Editing a minibinder against a type I restriction modification specificity domain

The binder covers a surface with two parts: a helical face rich in aromatic and aliphatic side chains, and an adjoining loop whose backbone is available for hydrogen bonding. This surface belongs to the DNA specificity domain of a bacterial type I restriction modification system.

Target sequence: MGSKWEKIKLKEVVDIITTKVDVSQISLCDYISTENMLTNFGGISIANSKPSTGKITKFHSGDILFSNIRTYFKKLWLADRTGGCSNDVIVFRPKKNINSNYILSVLMDQKFIEYTVLTSKGTKMPRGDKTAILDYEFNLAPDKYCQHIAKINTLILSKLISNEVINKSLEQMSQTLFKSWFVDFDPVIDNALDAGNPIPEALQSRAELRQKVRNCADFKPLPAEIRSLFQSEFEETELGWVPKGWSIVRTEDIALKIGMGPFGSNIKVSTFVNAGVPIISGQHLKDPLLIDGDNNFITPEHAEKLKNSAHYIYTAFKW

Starting binder: SRPPLGVARFYYSEEARRRAERRARALAAALGEEILRHYEVRVVPERGADGRPYVYILLLRRQ

Structure prediction before any mutation:
């Protein structure tokens, strides 16, 4: 072991893990996909869903997960626990006596990211080339400096991005939970499933997701005191299906009328310029406003493009 | 003043208001202390654009 930096290939210090596990054995909270990996080295968020069947890659604490889709998104995570990830995520396992935080620092380097982009395959949704990635060359620090370099880089990175990344993550977590309860109607769906009550066809996709979540070994149901605050039945309105006693809020209603003062006061229209996906949701009245993707919301840019449409539902929701 | 991060609306009644307050407290507890340092869940009675009374639950950035 000299004091000299050695040029090596990534495959000399890590293995790519291909060990599989049945997705049924991995709780939603321990499932990682490209969707819940955050851009620009932002870590992870809680997954919205996982596949119902199939095999996924098993990872352990100390493994480094890297999204293999559009690698310029810089989705990278040093795992702090065991779990499973989609096949679109590469799992790097440092070899014996290789510091995981040091490898994390190597993979966060702009030169590495650029290399993965240059060697990617495909045009519309480029994928990293695992063979080329393992051939990536870099200068390995002498063993006695690896921990020091890893610590310094981790501290610098944490400081530079943590406040902004942490604030965005906390904002997303708060909006996700609010959406779960008041837009996707998850507690009401759970109560309807428990009671054997009918669930409207429009909500069947969400109900299927709830059933998968409730069947997880790690699932922790909401306390009965909280569940009792929510209905177990839905009703059809002109704007779609909602829990009994709830009201759908249209974007034009939000933009014109939400008061923050005494009862009877109104908020001016300008306070809702950037409203997004509806907070209380039922069926969409007009197709173009609400057709984007698997979720029940639209982007601010989509809403702006369609703001002259007759009716649409959105929330003040920002990523 | 920024717009709310989330809005839920219910038809007004005294019971709906009390239930909304309980839902808001439950959501706040579920969000946890760290999130609540930066965000707030607020219950607001107010009239909608149609002139009808409602109860709103708002998710807001804390000032």
């Amino acid at each position: 072991m000299g004091s000299k930096w050695e040029k090596i290939k990534l495959k000399e210090v890590v293995d790519i893990i291909t060990t599989k596990v049945d997705v049924s054995q991995i709780s939603l909270c321990d499932y990682i996909s490209t969707e819940n990996m955050l851009t620009n080295f932002g870590g992870i968020s809680i997954a919205n869903s996982k596949p119902s069947t199939g095999k996924i890659t098993k990872f352990h604490s100390g493994d480094i997960l890297f999204s293999n889709i559009r690698t310029y998104f810089k989705k990278l995570w040093l795992a702090d626990r065991t779990g499973g990830c989609s096949n679109d995520v590469i799992v790097f396992r440092p070899k014996k006596n290789i510091n995981s935080n040091y490898i994390l620092s190597v993979l966060m380097d702009q030169k590495f990211i650029e290399y993965t982009v240059l060697t990617s395959k495909g045009t519309k949704m480029p994928r990293g080339d695992k063979t080329a990635i393992l051939d990536y060359e870099f200068n390995l620090a002498p063993d006695k400096y690896c921990q020091h370099i890893a610590k310094i880089n981790t501290l610098i990175l944490s400081k530079l991005i943590s406040n902004e990344v942490i604030n965005k993550s906390l904002e997303q977590m708060s909006q996700t939970l609010f959406k779960s309860w008041f837009v996707d109607f998850d507690p009401v769906i759970d109560n309807a499933l428990d009671a054997g009550n009918p669930i409207p066809e429009a909500l069947q996709s969400r109900a299927e997701l709830r059933q998968k979540v409730r069947n997880c070994a790690d699932f922790k149901p909401l306390p009965a005191e909280i569940r009792s605050l929510f209905q177990s039945e839905f009703e059809e309105t002109e704007l779609g299906w909602v829990p009994k006693g709830w009201s759908i809020v249209r974007t034009e209603d939000i933009a014109l009328k939400i008061g923050m003062g005494p009862f009877g006061s109104n908020i001016k229209v300008s306070t809702f310029v950037n409203a997004g996906v509806p907070i209380i949701s039922g069926q969409h009245l007009k197709d173009p406003l609400l057709i984007d993707g698997d979720n029940n919301f639209i982007t601010p840019e989509h809403a702006e493009k369609l703001k002259n449409s007759a009716h649409y539902i959105y929330t003040a929701f920002k990523w | 003043s920024r717009p709310p991060l989330g809005v839920a609306r219910f038809y007004y009644s005294e019971e709906a208001r009390r239930r909304a307050e309980r839902r808001a407290r439950a959501l706040a507890a579920a969000l946890g202390e760290e999130i609540l340092r930066h965000y707030e869940v607020r219950v607001v009675p107010e009239r909608g654009a149609d002139g009808r009374p409602y109860v709103y639950i708002l998710l807001l950035r804390r000032q």

The binder has 63 residues, with three strands and two helices, so every residue numbered above 63 belongs to the target. Each step edits the working design, the best so far, and is compared with it. All structures and outcomes come from computation rather than experiment.

1. The edit L5A is made in the first strand, and the predicted outcome for binding is a large decline. L5 rests against the target's E171 and Q175, and its backbone hydrogen bonds to Q175. With alanine, the binder cannot be placed reliably. Alanine keeps the backbone groups, so the missing bulk of leucine is the likely cause. L5 stays.

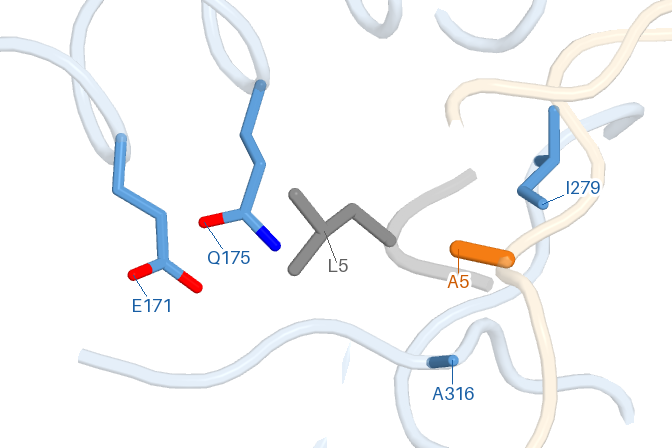
L5A is overlaid on the earlier pose near target E171 and Q175, with the old side chain gray, the new one orange and target residues blue. Each close-up shows one of several predicted models, with close polar atoms joined by dashes; the text counts only contacts that most of the models share.

2. When Y11E, also in the first strand, is set against the working design, the predicted advantage goes to the working design. Tyrosine lies along the target loop at G245, W246 and S247, whereas glutamate forms a salt bridge with K318. The binder shifts, and R9 gives up its hydrogen bonds to S247 and I248. New contacts with F317 and W319 apparently do not make up for leaving the loop.

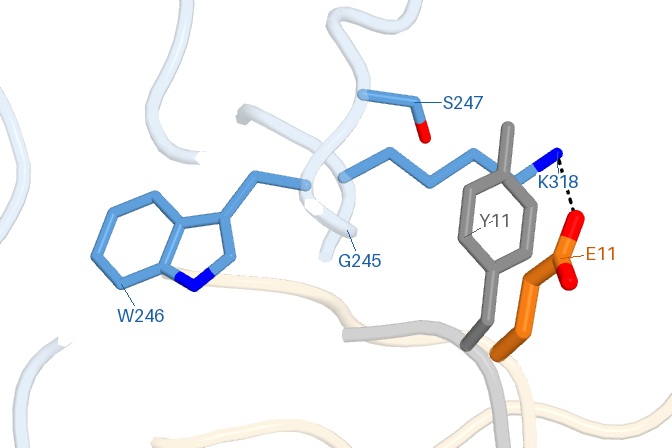
Y11E is shown with target G245, W246, S247 and K318.

3. What E46R, in the second strand, is predicted to do to binding is strengthen it. Glutamate only grazes the target's I258 and G261. In a shifted pose, arginine lies against K257 and I258 and hydrogen bonds to the K257 backbone. Its length and its ability to donate hydrogen bonds plausibly suit this site. E46R enters the working design.

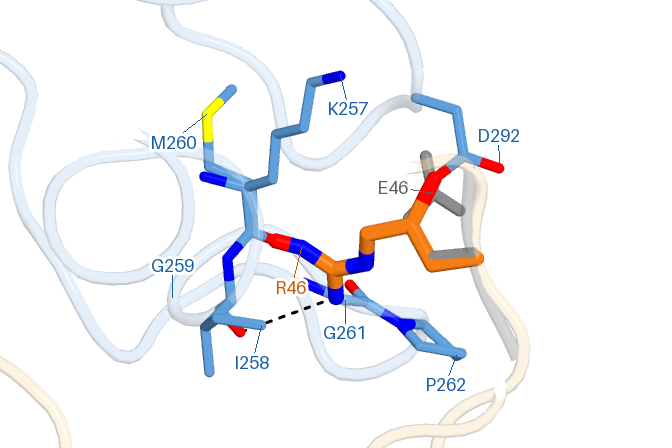
E46R is shown near target K257, I258 and G261, with the old binder overlaid on the new pose.

4. Were the binder to take on S1I at its N-terminus and V7Y in the first strand, the expected result would be a large loss of binding. Position 1 makes little contact either way. V7 touches the target's V249, while tyrosine meets I279 and pairs its backbone with G276. As the binder shifts, A8 leaves F178 and R9 loses hydrogen bonds to S247 and I248. The large ring may displace the strand, though its effect is not isolated. Neither edit is kept.

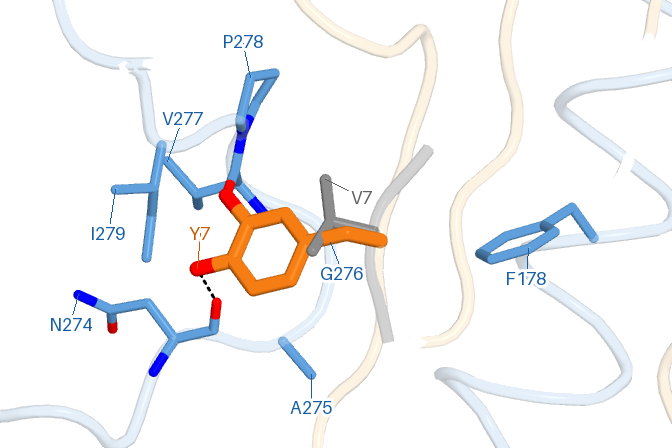
V7Y is shown near target F178, G276 and I279, with the old binder overlaid on the new pose.

5. The edits L27M, in the first helix, and R42M, in the second strand, are made together, and the computed outcome is a decline in binding. M27 keeps leucine's contacts with the target's L177, F178 and W181 and adds F182, while position 42 has no lasting contact before or after. The pose shifts, however, and Y39 and R46 lose hydrogen bonds to the backbones of N167 and K257, which may outweigh the added packing. Both edits are dropped.

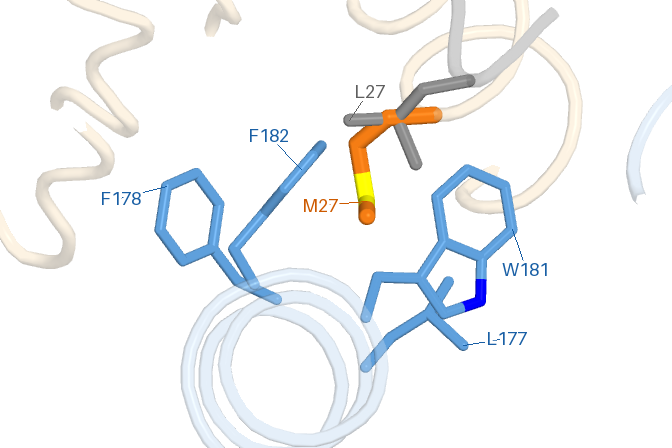
L27M is shown with target L177, F178, W181 and F182.

6. Comparing D50M, in a loop, plus L58I, in the third strand, with the working design gives the working design a large predicted advantage. D50 has no regular partner on the target, and L58 touches I258. The variant has no dependable pose, so contacts cannot explain the loss or assign it to either edit.

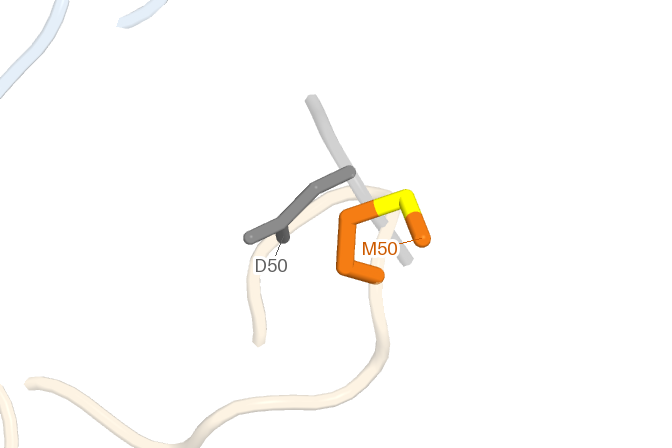
D50M is overlaid on the earlier pose, with no target residue close enough to draw.

7. The modelled effect of Y54E and L58V, both in the third strand, is to weaken binding greatly. Y54 rests on the target's S247 and L58 on I258, and the variant cannot be docked with confidence. Both this step and the last put a beta-branched residue at position 58, which hints that leucine's shape matters, but each includes another edit. The pair is discarded.

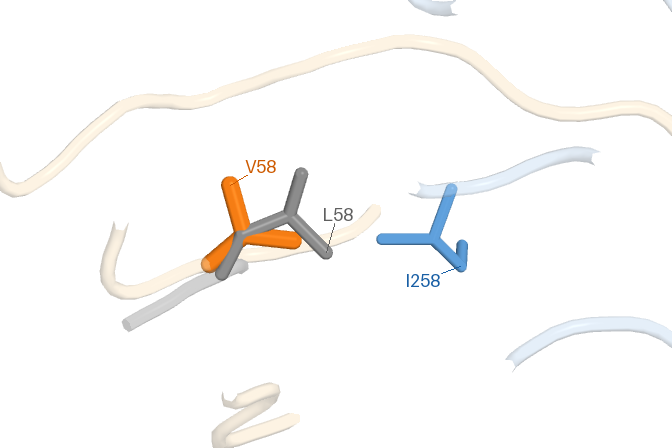
L58V is overlaid on the earlier pose beside target I258.

8. If the binder took on R47Q in the second strand and Y54Q in the third, predicted binding would fall sharply. Position 47 gains only a glancing contact with the target's S265. Position 54 moves from S247 to V249, and R9 loses hydrogen bonds to S247 and I248 along with a salt bridge to D253. The tyrosine ring may help seat the binder on this loop, although it is never replaced alone. The working design stands.

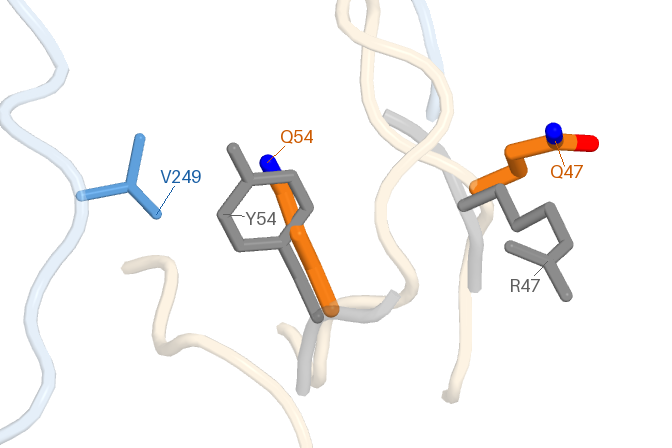
R47Q and Y54Q are shown with target V249, with the old binder overlaid on the new pose.

9. The edit R61H is made in the third strand, and the predicted outcome is a steep decline in binding. Arginine forms a salt bridge with the target's E171, which the shorter, mostly neutral histidine scarcely reaches. The binder shifts, Y39 loses its hydrogen bond to N167, and R46 leaves I258. The charge pair therefore appears to anchor the pose, and R61 stays.

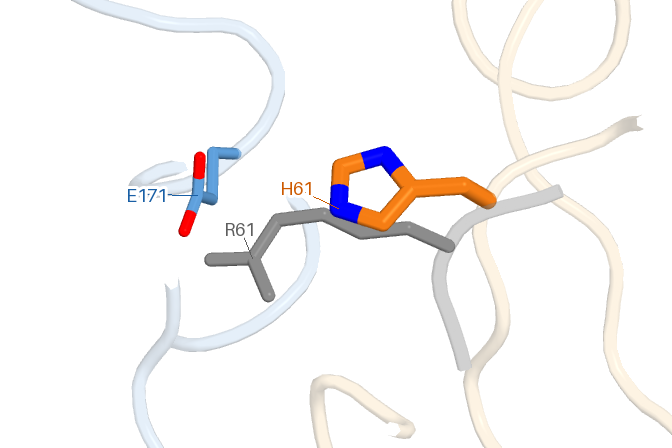
R61H is shown with target E171.

10. When L31Y, in the first helix, and L59F, in the third strand, are weighed against the working design, the prediction strongly favors the working design. Both leucines fit against a target helix, L31 at S174 and L177, and L59 at S174, Q175 and F178. No reliable pose emerges for the variant. One or both aromatic rings may be too large for the space.

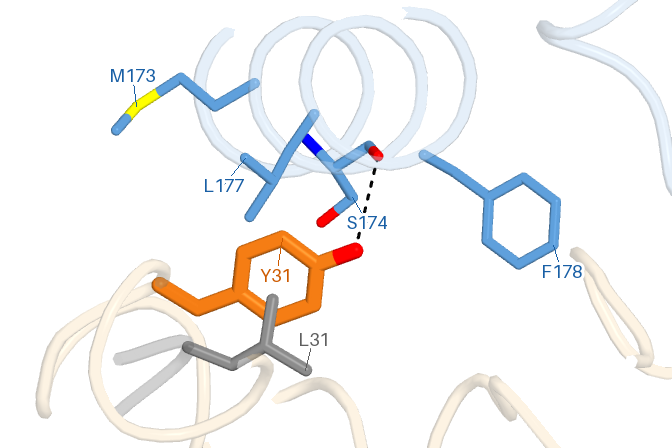
L31Y is shown with target M173, S174, L177 and F178.

11. What R23M and L27F, both in the first helix, do to computed binding is strengthen it. M23 stays against the target's L229 and F230 but gives up arginine's hydrogen bonds to L229 and Q231. F27 adds F182 to leucine's contacts with L177, F178 and W181. In the shifted pose, R19 reaches L229, while R46 loses its K257 hydrogen bond and its I258 contact. A better nonpolar fit probably repays these losses. Reaching F182 is not sufficient, since M27 does so in step 5, and the credit belongs to the pair. Both edits are carried forward.

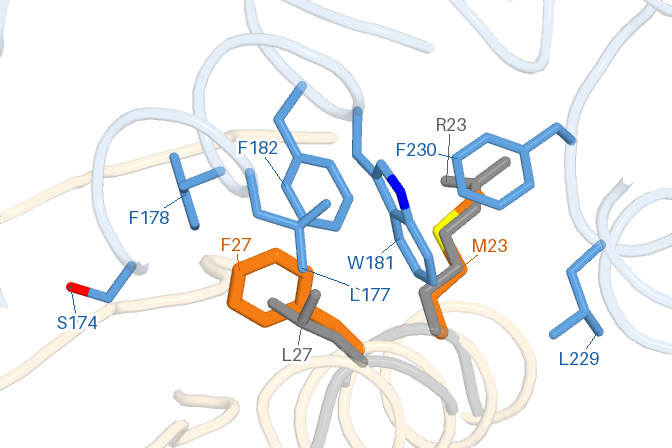
R23M and L27F are shown with target L177, F178, W181, F182, L229 and F230.

12. Were the first strand to take on F10M and Y11H, the predicted result would be improved binding. M10 keeps the target's W246 but leaves F182. H11 leaves W246 but still touches G245 and S247 and keeps the backbone hydrogen bond to G245. The pose shifts, and these contacts do not explain the gain. Unlike glutamate in step 2, however, histidine stays on the loop. Both edits join the working design.

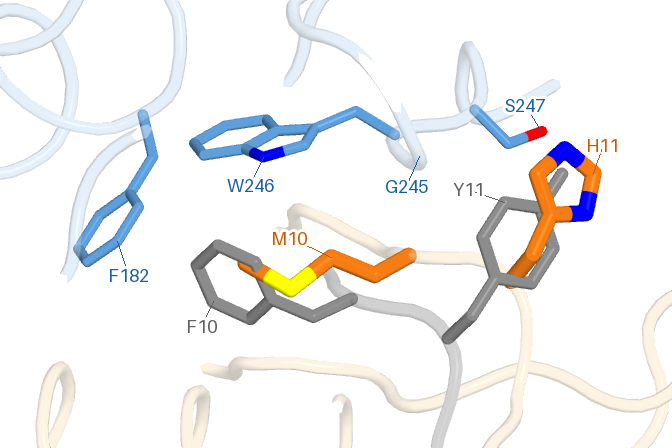
F10M and Y11H are shown with target F182, G245, W246 and S247.

13. The edits R19G and A26L are made in the first helix, and the modelled outcome for binding is a decline. Glycine loses arginine's packing against the target's L229 and the hydrogen bond to its backbone. L26 adds E225 to alanine's contacts with W181 and I226, and M23 and I57 reach W246 as the pose shifts. Glycine may loosen the helix, or leucine may crowd its site. Neither is kept.

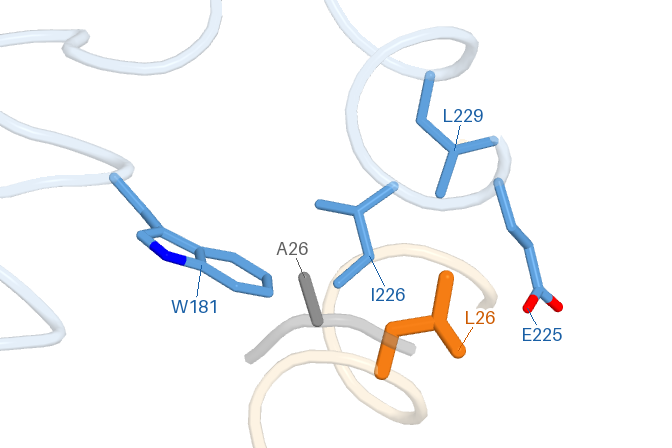
A26L is shown with target W181, E225, I226 and L229.

14. With R47S, in the second strand, and L59E, in the third, set against the working design, the computed advantage lies heavily with the working design. Position 47 merely brushes the target in either form. E59 loses leucine's contacts with S174, Q175 and F178, and the binder adopts a different pose. The cost of burying a charge beside F178 is a likely explanation, though L59E is not tested alone.

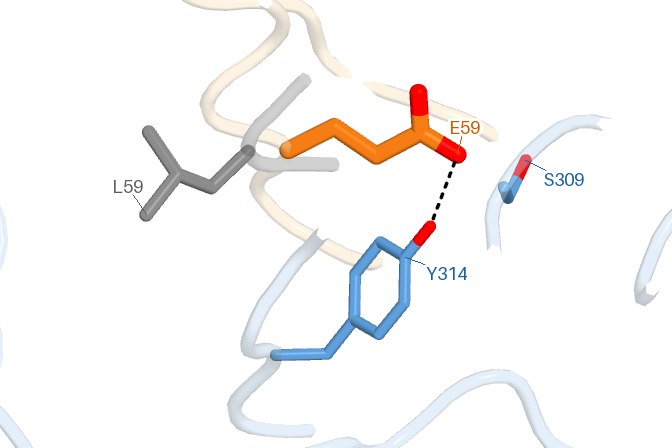
L59E is shown near target S309 and Y314, with the old binder overlaid on the new pose.

15. The expected effect of P4Y, in the N-terminal loop, and R19L, in the first helix, is to leave binding about as it is. Proline has no consistent contact, and tyrosine only skims the target's K257. L19 still rests on L229 without the hydrogen bond, and a shift brings M23 to W246. Together with step 13, this suggests that packing at position 19 may matter more than the hydrogen bond. The working design is unchanged.

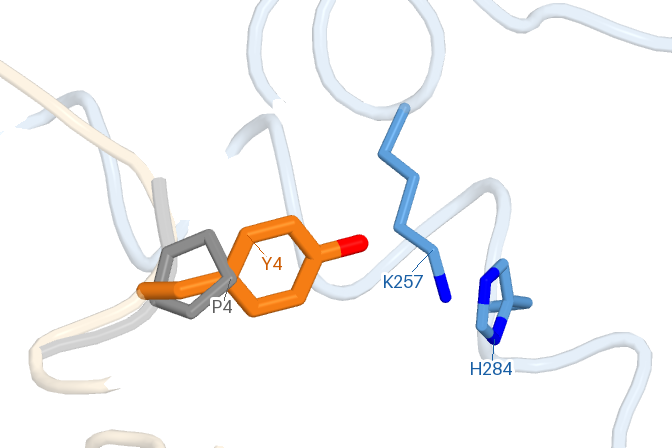
P4Y is shown near target K257 and H284, with the old binder overlaid on the new pose.

The best design overall comes from step 12 and carries F10M, Y11H, R23M, L27F and E46R. It is predicted to bind far better than the starting binder, and its interface is modelled with confidence.

Final binder: SRPPLGVARMHYSEEARRRAERMARAFAAALGEEILRHYEVRVVPRRGADGRPYVYILLLRRQ

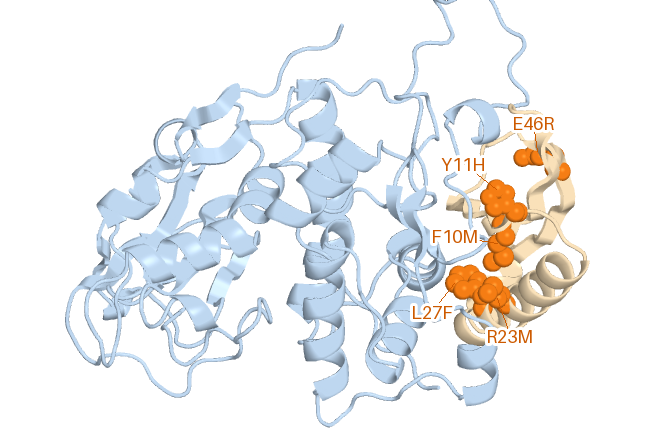
The whole final complex is shown with the target pale blue, the binder pale orange and the side chains that differ from the start as orange spheres.

On the target's helical face, the predictions favor closely fitting nonpolar side chains. Binder M23 and F27 together cover the patch formed by L177, F178, W181, F182, L229 and F230. Leucines at positions 5, 31 and 59 line the target helix from E171 to F178, and position 61 favors a long, positive side chain that can pair with E171.

Along the target loop, the predictions favor a first strand that hydrogen bonds to G245, S247 and I248, with arginine at position 9 also reaching D253, and methionine and histidine together at positions 10 and 11. Arginine is preferred to glutamate at position 46, although its initial contacts do not persist. Single edits argue against alanine at position 5, glutamate at 11 and histidine at 61. Paired edits argue, less certainly, against aromatic rings at 7, 31 and 59, a negative charge at 59, glycine at 19 with leucine at 26, and replacing Y54 or L58.